# Designing a minibinder against a Lachnospiraceae SseB N-terminal domain protein

The target is an SseB protein N-terminal domain-containing protein from Lachnospiraceae.

Target sequence: MVHSISKEELLEAGCLHAGKLDEAFALYRSAIISANNESDMLVFIRRLYSVNEGAVFADFYYPVLDAQSQERFRACLNGPQLKMAEAFQASDGQVYYPLEEERMLDFLVVATARNWLFSTFYFADKKAMLWGNYDLKFPIFCEDEANLQEYMELAKVYGLECHK

Starting binder sequence: SPSEAFGFLSRIEDALDDGDEDEAEEAFEQLLEEVDDGYRAEFREIFEEIKSRAGSDAWRYYFQDLRRLLFHALAQ

A model of the two together, with the target as the first chain:
């Protein structure tokens, strides 16, 4: 069971955040990280989880959606995935969660990659915001160019493409 | 242009935050002029999900979905 946190708590943990996409591009250094398949993206993001020593967060809207939207999402899930989804406990309409176990990360990356429900991933140690998006083309945002280049180099080691 | 498209998206969000559905729809129709015709049906579907949920906070996820689709459409 994992409990939601506020945006303020996300920021206090050291995460980057932007309320709007154009704001994100103005505030941060960015690139698009692209994978050819779900497995390659998952392996890369697991590496990011390890590099940040588990100081990783995500948004997840399932608990705060209307009943119809929740049912559509549940219809995509197998038994273990459903148990994982139901472990997320929202308070006060909050949508941010600490990913305390790597299997939580795995679940959200799969849901994102399959367009079931998109998540943004927040890395608090080597600060970055990885925006889950269509076609495995995920924008990544960093505070500075050096940090961005480290993430881009790591992505290339895992066979992913990077475009600025 | 991409800059204009993101501007219209921001207007939609601001209008929805203010409860001004007429302004949101006007900005949405302007957004559609910036995207390829092939995406317009998908944009409209997402916008209908937003409008049907404007009375609660549930629309915010679908607005994120609209933002994602716009980025995707412009990146093609």
């Amino acid at each position: 069971m994992v409990h939601s946190i506020s945006k303020e708590e996300l920021l206090e943990a050291g995460c980057l955040h932007a309320g709007k996409l154009d704001e994100a591009f103005a505030l941060y250094r960015s690139a698009i990280i692209s994978a050819n398949n779900e497995s390659d993206m998952l392996v890369f993001i697991r590496r990011l989880y390890s590099v940040n020593e588990g100081a990783v967060f995500a948004d997840f809207y399932y608990p705060v959606l209307d009943a119809q939207s929740q049912e559509r999402f549940r219809a995509c899930l197998n038994g273990p995935q459903l148990k994982m989804a139901e472990a997320f406990q929202a308070s006060d309409g909050q949508v941010y969660y600490p990913l305390e176990e790597e299997r939580m990360l795995d679940f959200l990356v799969v849901a994102t990659a399959r367009n079931w429900l998109f998540s943004t991933f927040y890395f608090a140690d080597k600060k970055a915001m990885l925006w889950g998006n269509y076609d495995l083309k995920f924008p990544i945002f960093c505070e500075d160019e050096a940090n961005l280049q480290e993430y881009m180099e790591l992505a290339k080691v895992y066979g992913l493409e990077c475009h600025k | 242009s991409p800059s204009e498209a993101f501007g219209f998206l921001s207007r939609i969000e601001d209008a929805l935050d203010d409860g001004d559905e007429d302004e949101a729809e006007e900005a949405f129709e302007q957004l559609l002029e910036e995207v390829d015709d092939g995406y317009r049906a998908e944009f409209r579907e997402i916008f209908e999900e937003i409008k049907s949920r404007a009375g609660s906070d549930a629309w915010r996820y679908y607005f994120q979905d609209l933002r994602r689709l716009l980025f995707h459409a412009l990146a093609q």

All structures and binding effects here are model predictions, and experiments might show otherwise.

## Helix 4 and its surroundings

Carrying Y61V and H72M, the complex is predicted to be far less stable than with the starting design, the first parent sequence. In the parent, binder Tyr61 lies against target Tyr61, Leu65 and Leu117 and hydrogen-bonds to the Phe118 backbone, while binder His72 meets target Tyr134 and Asp135. The variant cannot be placed reliably on the target. Losing either ring could be responsible, and neither edit is kept.

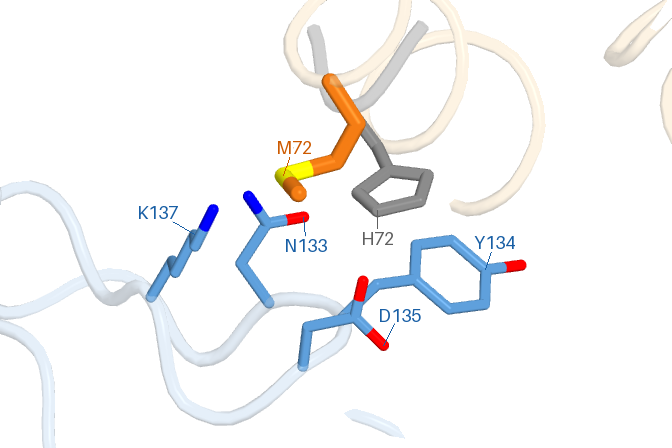
H72M beside target Tyr134 and Asp135, with the old side chain gray, the new one orange and target residues blue. Here and below, any dashes link polar atoms that lie close in one sampled model; only those that persist from model to model count as bonds in the text.

Against the parent sequence, Y61M with F71I is expected to lose heavily on binding. Binder Phe71 originally occupies a hydrophobic patch formed by target Leu21, Phe25, Ile32 and Pro139. Again no dependable pose emerges, and the parent stays. Both variants remove binder Tyr61, suggesting that it is an anchor, although neither isolates it.

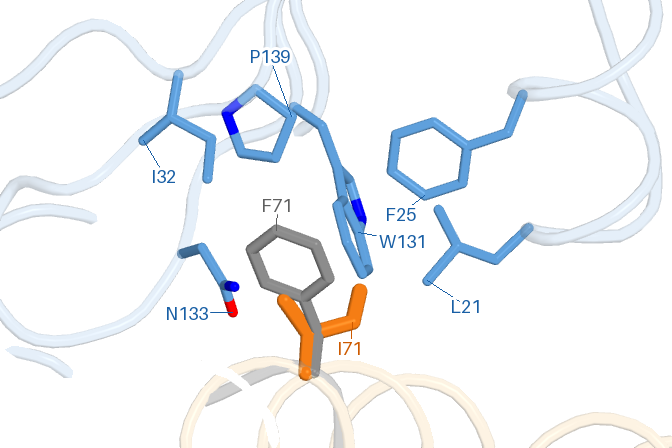
F71I, laid onto the earlier design's pose, near target Leu21, Phe25, Ile32 and Pro139.

With R60E, the binder is predicted to bind far more strongly, and it becomes the parent sequence. Neither side chain at this helix 4 position holds a steady target contact, so direct contacts do not explain the gain. Elsewhere, binder Glu13 replaces Asp14 in the salt bridge to target Lys20, and binder Ala58 reaches target Leu65. The charge reversal may alter how the binder settles.

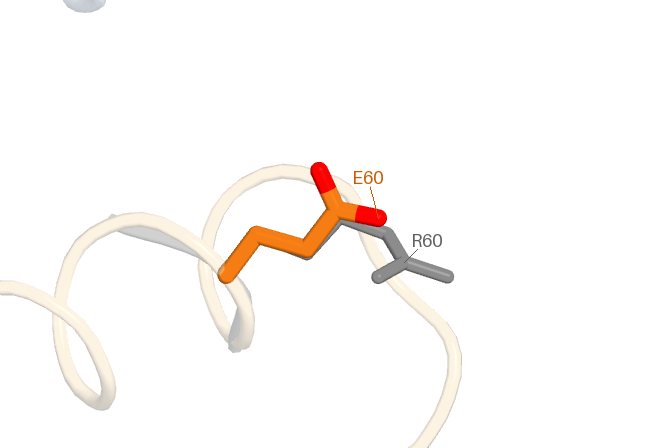
R60E, with no target residue close enough to be drawn.

Against the target, the variant with E13Q, I46L and R68S is predicted to perform far worse than its parent and is discarded. Binder Arg68 rests on target Phe118, Asn133 and Tyr134 and hydrogen-bonds to the Gly132 backbone; serine keeps the aromatic neighbours but bonds to Asn133 instead. Binder Gln13 trades the Lys20 salt bridge for a bond to the target Gly19 backbone, and Leu46 loses a faint contact with target Tyr134. Either polar exchange could be costly.

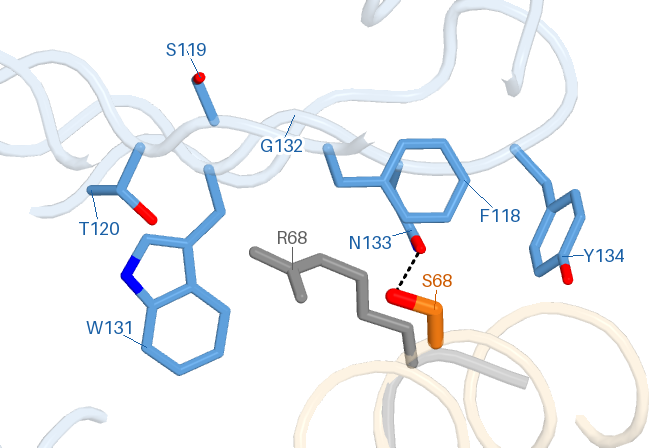
R68S among target Phe118, Gly132, Asn133 and Tyr134.

## The polar flanks and the target's Lys20–Asp22 segment

For R53V with D57F, the prediction is essentially no change, and the parent stays. On helix 3, valine still touches target Asp66 but gives up arginine's salt bridge to it and hydrogen bonds to Gln68 and Ser69. It also removes a positive charge near target Arg72. Binder Phe57 retains contact with target Val64 and adds Gly93, so gains and losses may cancel.

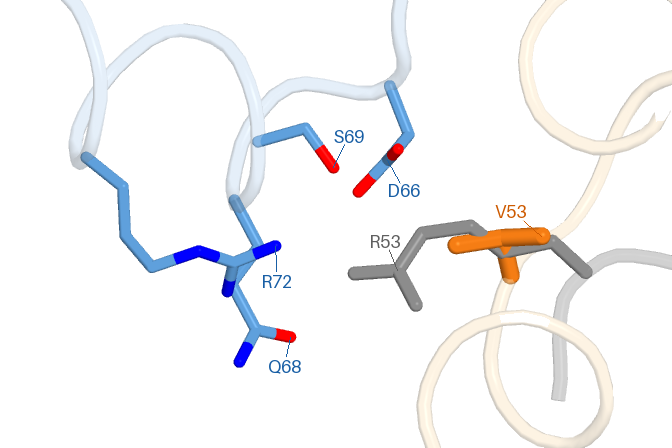
R53V facing target Asp66, Gln68, Ser69 and Arg72.

Carrying S10N alone, the modelled complex appears less stable than the parent's, and the variant is set aside. Binder Ser10, on helix 1, has no lasting partner, and asparagine only grazes target Lys20 and Asp22. Binder Ala58 meanwhile leaves target Leu65, a loss that such marginal contacts may not repay.

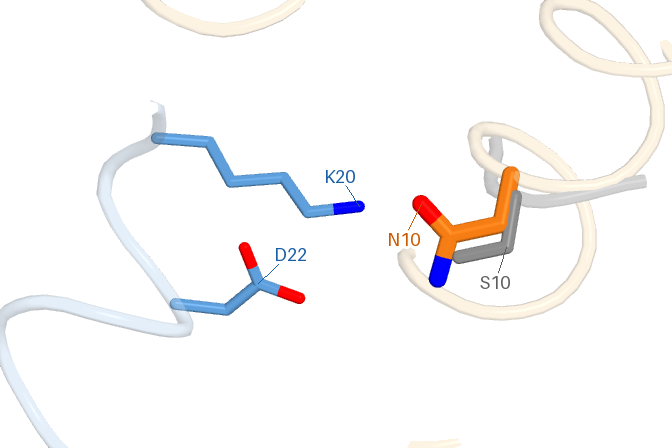
S10N near target Lys20 and Asp22.

Against the parent sequence, the combination of S10N, R67E and F71L is expected to win on binding, and all three edits are carried forward. Binder Asn10 now hydrogen-bonds to target Lys20 and Asp22. Binder Arg67 pairs with Asp22 but lies near the like-charged Lys20; glutamate moves that conflict to Asp22 and gains a hydrogen bond to the target Leu21 backbone. Binder Leu71 keeps the hydrophobic patch, apart from target Ile32. Since S10N alone is unfavourable, the benefit presumably depends on one or both accompanying edits.

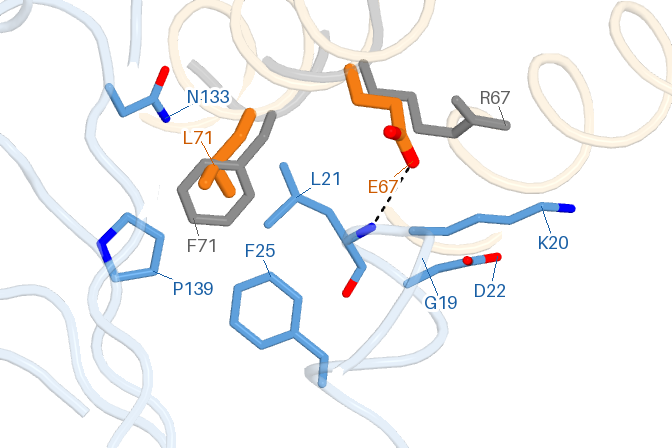
F71L and R67E beside target Lys20, Leu21, Asp22, Phe25 and Pro139.

With E13D, D65F and Q76W, the binder is predicted to bind far more weakly than its new parent, which is retained. Binder Asp13 preserves the salt bridge to target Lys20, and the terminal Trp76 reaches target Ile32. Binder Phe65 meets target Phe118 but forfeits aspartate's hydrogen bond to Tyr134. The added hydrophobic contact apparently fails to offset the losses, which include the bond from binder Asn10 to Lys20.

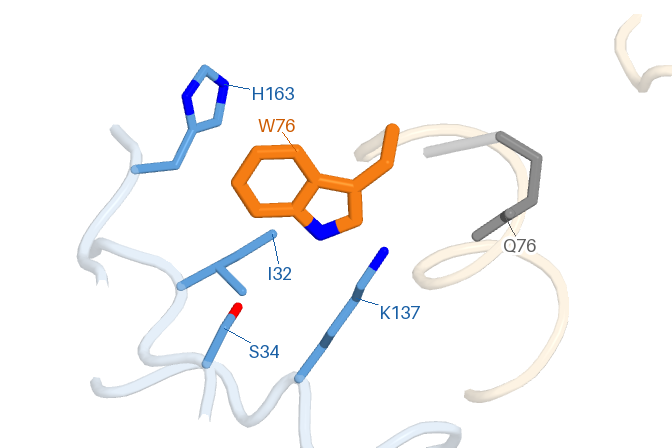
Q76W near target Ile32 and Lys137.

Against the target, the variant with F6D, E13Y and E60I fares far worse in the model and is dropped. Binder Asp6 puts a carboxylate where phenylalanine touches the acidic target Asp22. Binder Tyr13 leans on target Lys20 without a salt bridge, and Ile60 scarcely reaches target Tyr61, which Glu60 contacts in this parent. Poorer charge matching is a plausible cause, though the edits cannot be separated.

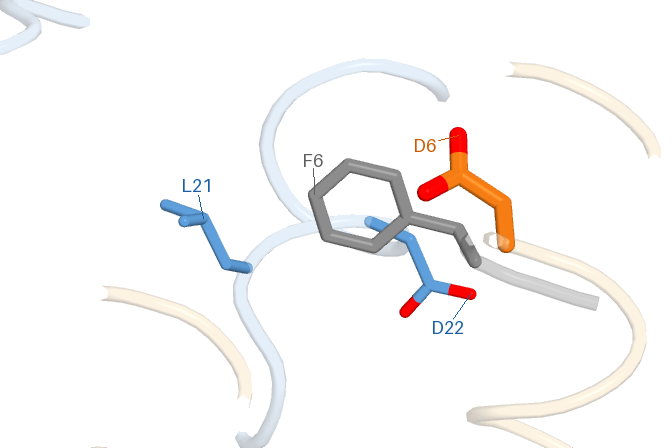
F6D beside target Leu21 and Asp22.

For R53T with Q76D, the prediction is weaker binding, so neither is kept. Threonine loses all of binder Arg53's steady contacts, including those with target Asp66 and Ser69, and Asp76 loses glutamine's glancing contact with target Lys137. The earlier Val53 variant ties without the salt bridge, so that loss alone may not explain this result; valine at least still touches Asp66.

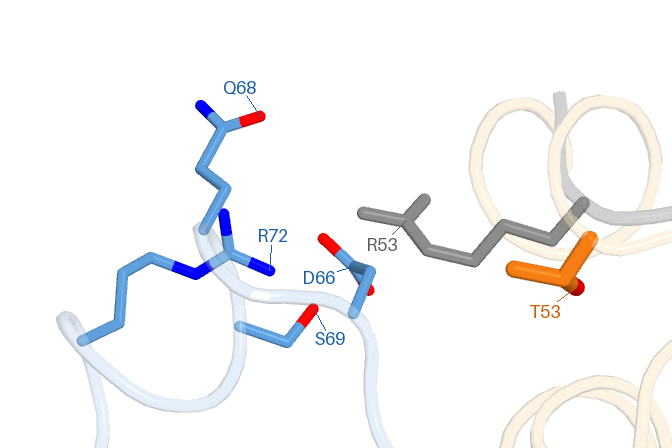
R53T facing target Asp66, Ser69 and Arg72.

## The hydrophobic patch around target Leu21

Carrying L71N, the complex is computed to be far less stable than the parent's, and leucine stays. Binder Leu71 sits against target Leu21, Phe25 and Pro139. Asparagine loses Pro139 and hydrogen-bonds to target Asn133, which probably does not cover the cost of taking an amide out of water and placing it among nonpolar groups.

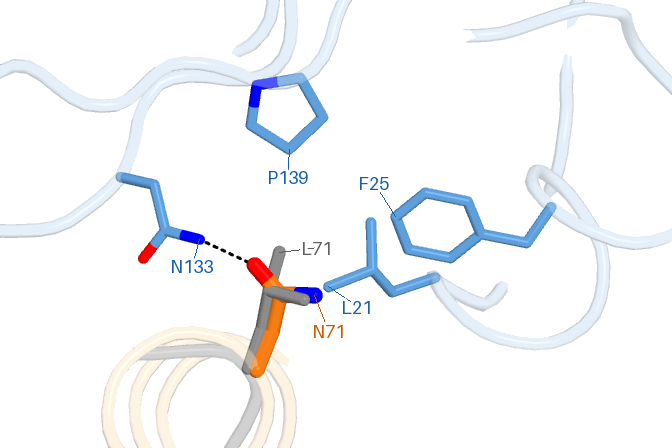
L71N among target Leu21, Phe25, Asn133 and Pro139.

Against the parent sequence, L71Y is expected to lose by a wide margin and is rejected. Tyrosine likewise keeps target Leu21 and Phe25 but loses Pro139, and distant contacts with target Val64 and Leu65 disappear. Because phenylalanine fits here in earlier parents, the added hydroxyl may be more troublesome than the ring.

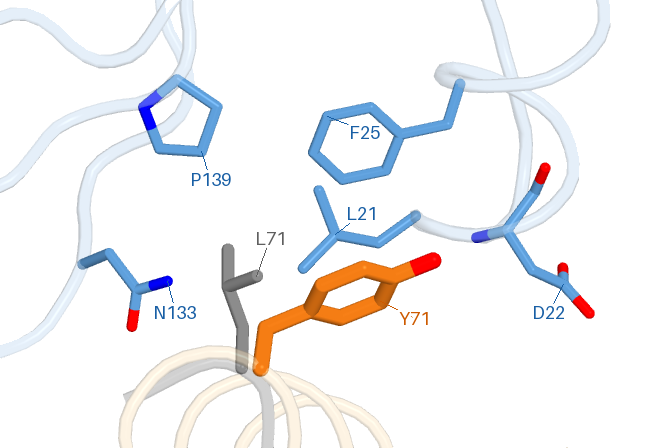
L71Y among target Leu21, Phe25 and Pro139.

## The aromatic surface of target Phe118, Trp131 and Tyr134

With D65Y and R68S, the binder is predicted to bind far more weakly, and the parent stands. Binder Tyr65 preserves the hydrogen bond to target Tyr134 and adds contact with that residue and Phe118. Binder Ser68, however, loses arginine's contacts with target Trp131 and Asn133 and its hydrogen bonds to Thr120 and the Gly132 backbone. Serine seems too short to span this surface, though its effect is not isolated.

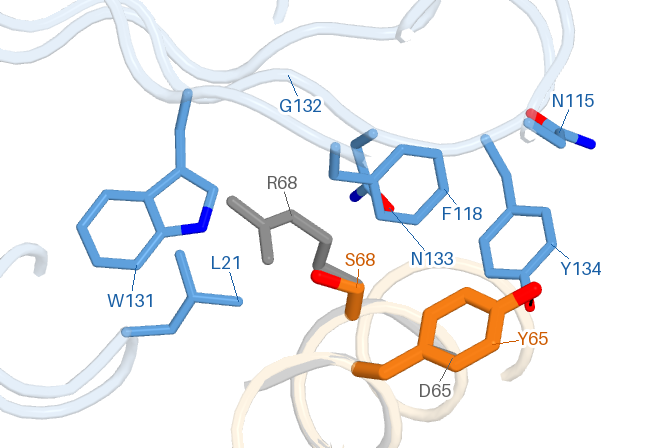
R68S and D65Y near target Phe118, Trp131, Gly132 and Tyr134.

Against the target, the variant with Q64S and E67L is predicted to perform far worse than its parent and is not kept. Binder Ser64 loses only glutamine's light contacts with target Gly19, Asp59 and Tyr61. Binder Leu67 nestles against target Leu21 and Trp131 but cannot reproduce glutamate's hydrogen bond to the Leu21 backbone. That bond may matter more than relieving the repulsion from target Asp22.

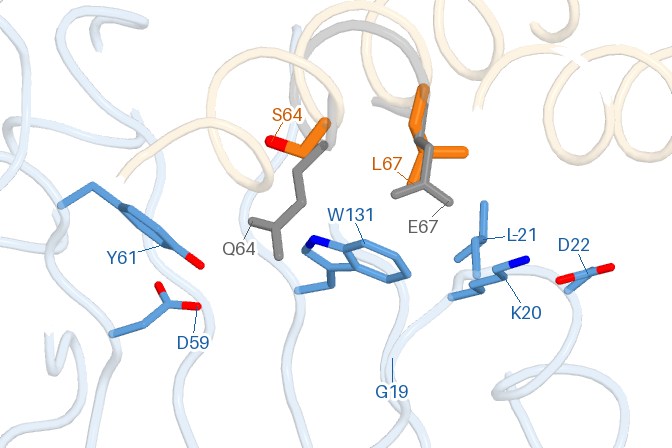
E67L and Q64S near target Lys20, Leu21, Tyr61 and Trp131.

For I46L, R68Q and Q76D together, the prediction is much weaker binding, leaving the parent unchanged. Binder Gln68 keeps the bond to the target Gly132 backbone but loses Thr120 and Trp131, while binder positions 46 and 76 shed only faint contacts. Every variant lacking Arg68 fares badly, which suggests that its reach or charge matters, although other edits always accompany its removal.

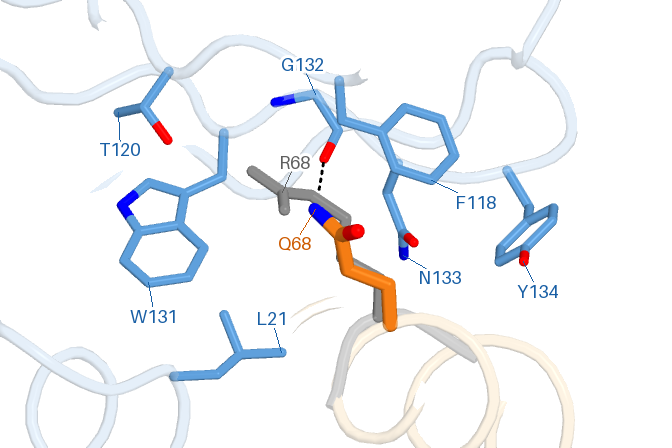
R68Q among target Phe118, Thr120, Trp131, Gly132 and Tyr134.

## The ends of helix 4

Carrying D57K and A75L, the modelled complex appears more stable, and this variant becomes the parent sequence. Binder Lys57 touches target Val64 as aspartate does. At the other end of the helix, Leu75 reaches target Ile32 and Lys137, where alanine has no steady partner. Extending the hydrophobic contact is the more visible explanation, but the charge reversal may also contribute.

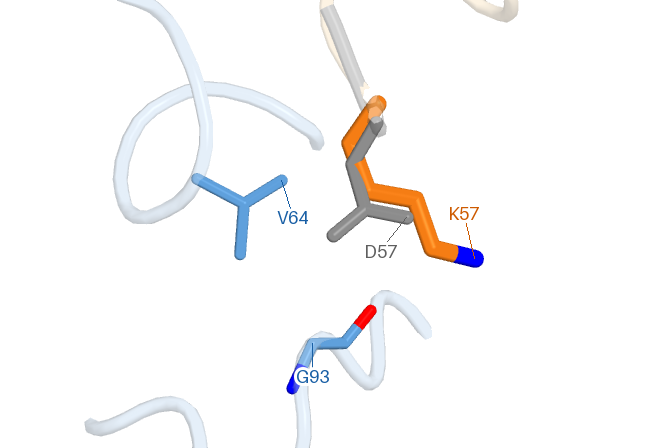
D57K near target Val64 and Gly93.

Against the parent sequence, A58Y is expected to lose on binding and is not adopted. Binder Ala58 rests on target Leu65, whereas tyrosine meets target Tyr61, Val64 and Gly93 and hydrogen-bonds to the Gly93 backbone. Binder Lys57 then leaves Val64, and binder Tyr62 exchanges its bond to target Arg72 for one to Asp66. The larger ring seems to gain contacts at its neighbours' expense.

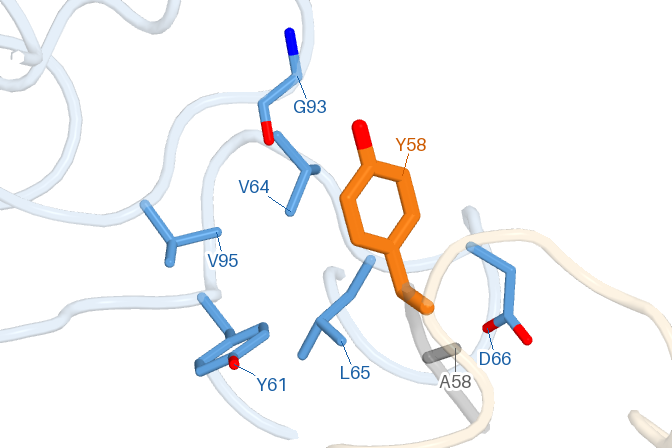
A58Y beside target Tyr61, Val64, Leu65 and Gly93.

## The interface as a whole

The best design carries S10N, D57K, R60E, R67E, F71L and A75L, and is predicted to bind far better than the start.

Final binder sequence: SPSEAFGFLNRIEDALDDGDEDEAEEAFEQLLEEVDDGYRAEFREIFEEIKSRAGSKAWEYYFQDLERLLLHALLQ

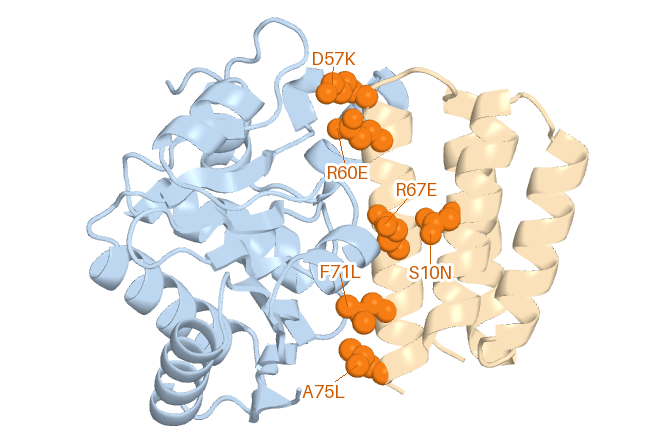
The final complex, with the target pale blue, the binder pale orange and side chains that differ from the start as orange spheres.

The predictions favour an interface carried by binder helix 4. Tyr61 supplies a ring and a hydrogen bond at target Phe118, and the long, positive Arg68 links target Thr120 with the Trp131–Tyr134 stretch; the importance of both is inferred from combined edits. Single edits support a nonpolar residue such as leucine at binder position 71, a small one at 58, and glutamate over arginine at 60.

More tentatively, the predictions favour a hydrogen-bond acceptor at binder position 67 for the target Leu21 backbone, leucine at 75 for target Ile32, and an acidic residue on helix 1 for target Lys20. They disfavour polar groups at binder position 71, bulk at 58, shorter side chains at 61 and 68, and variants that trade the polar bonds of positions 13, 65 or 67 for hydrophobic contact.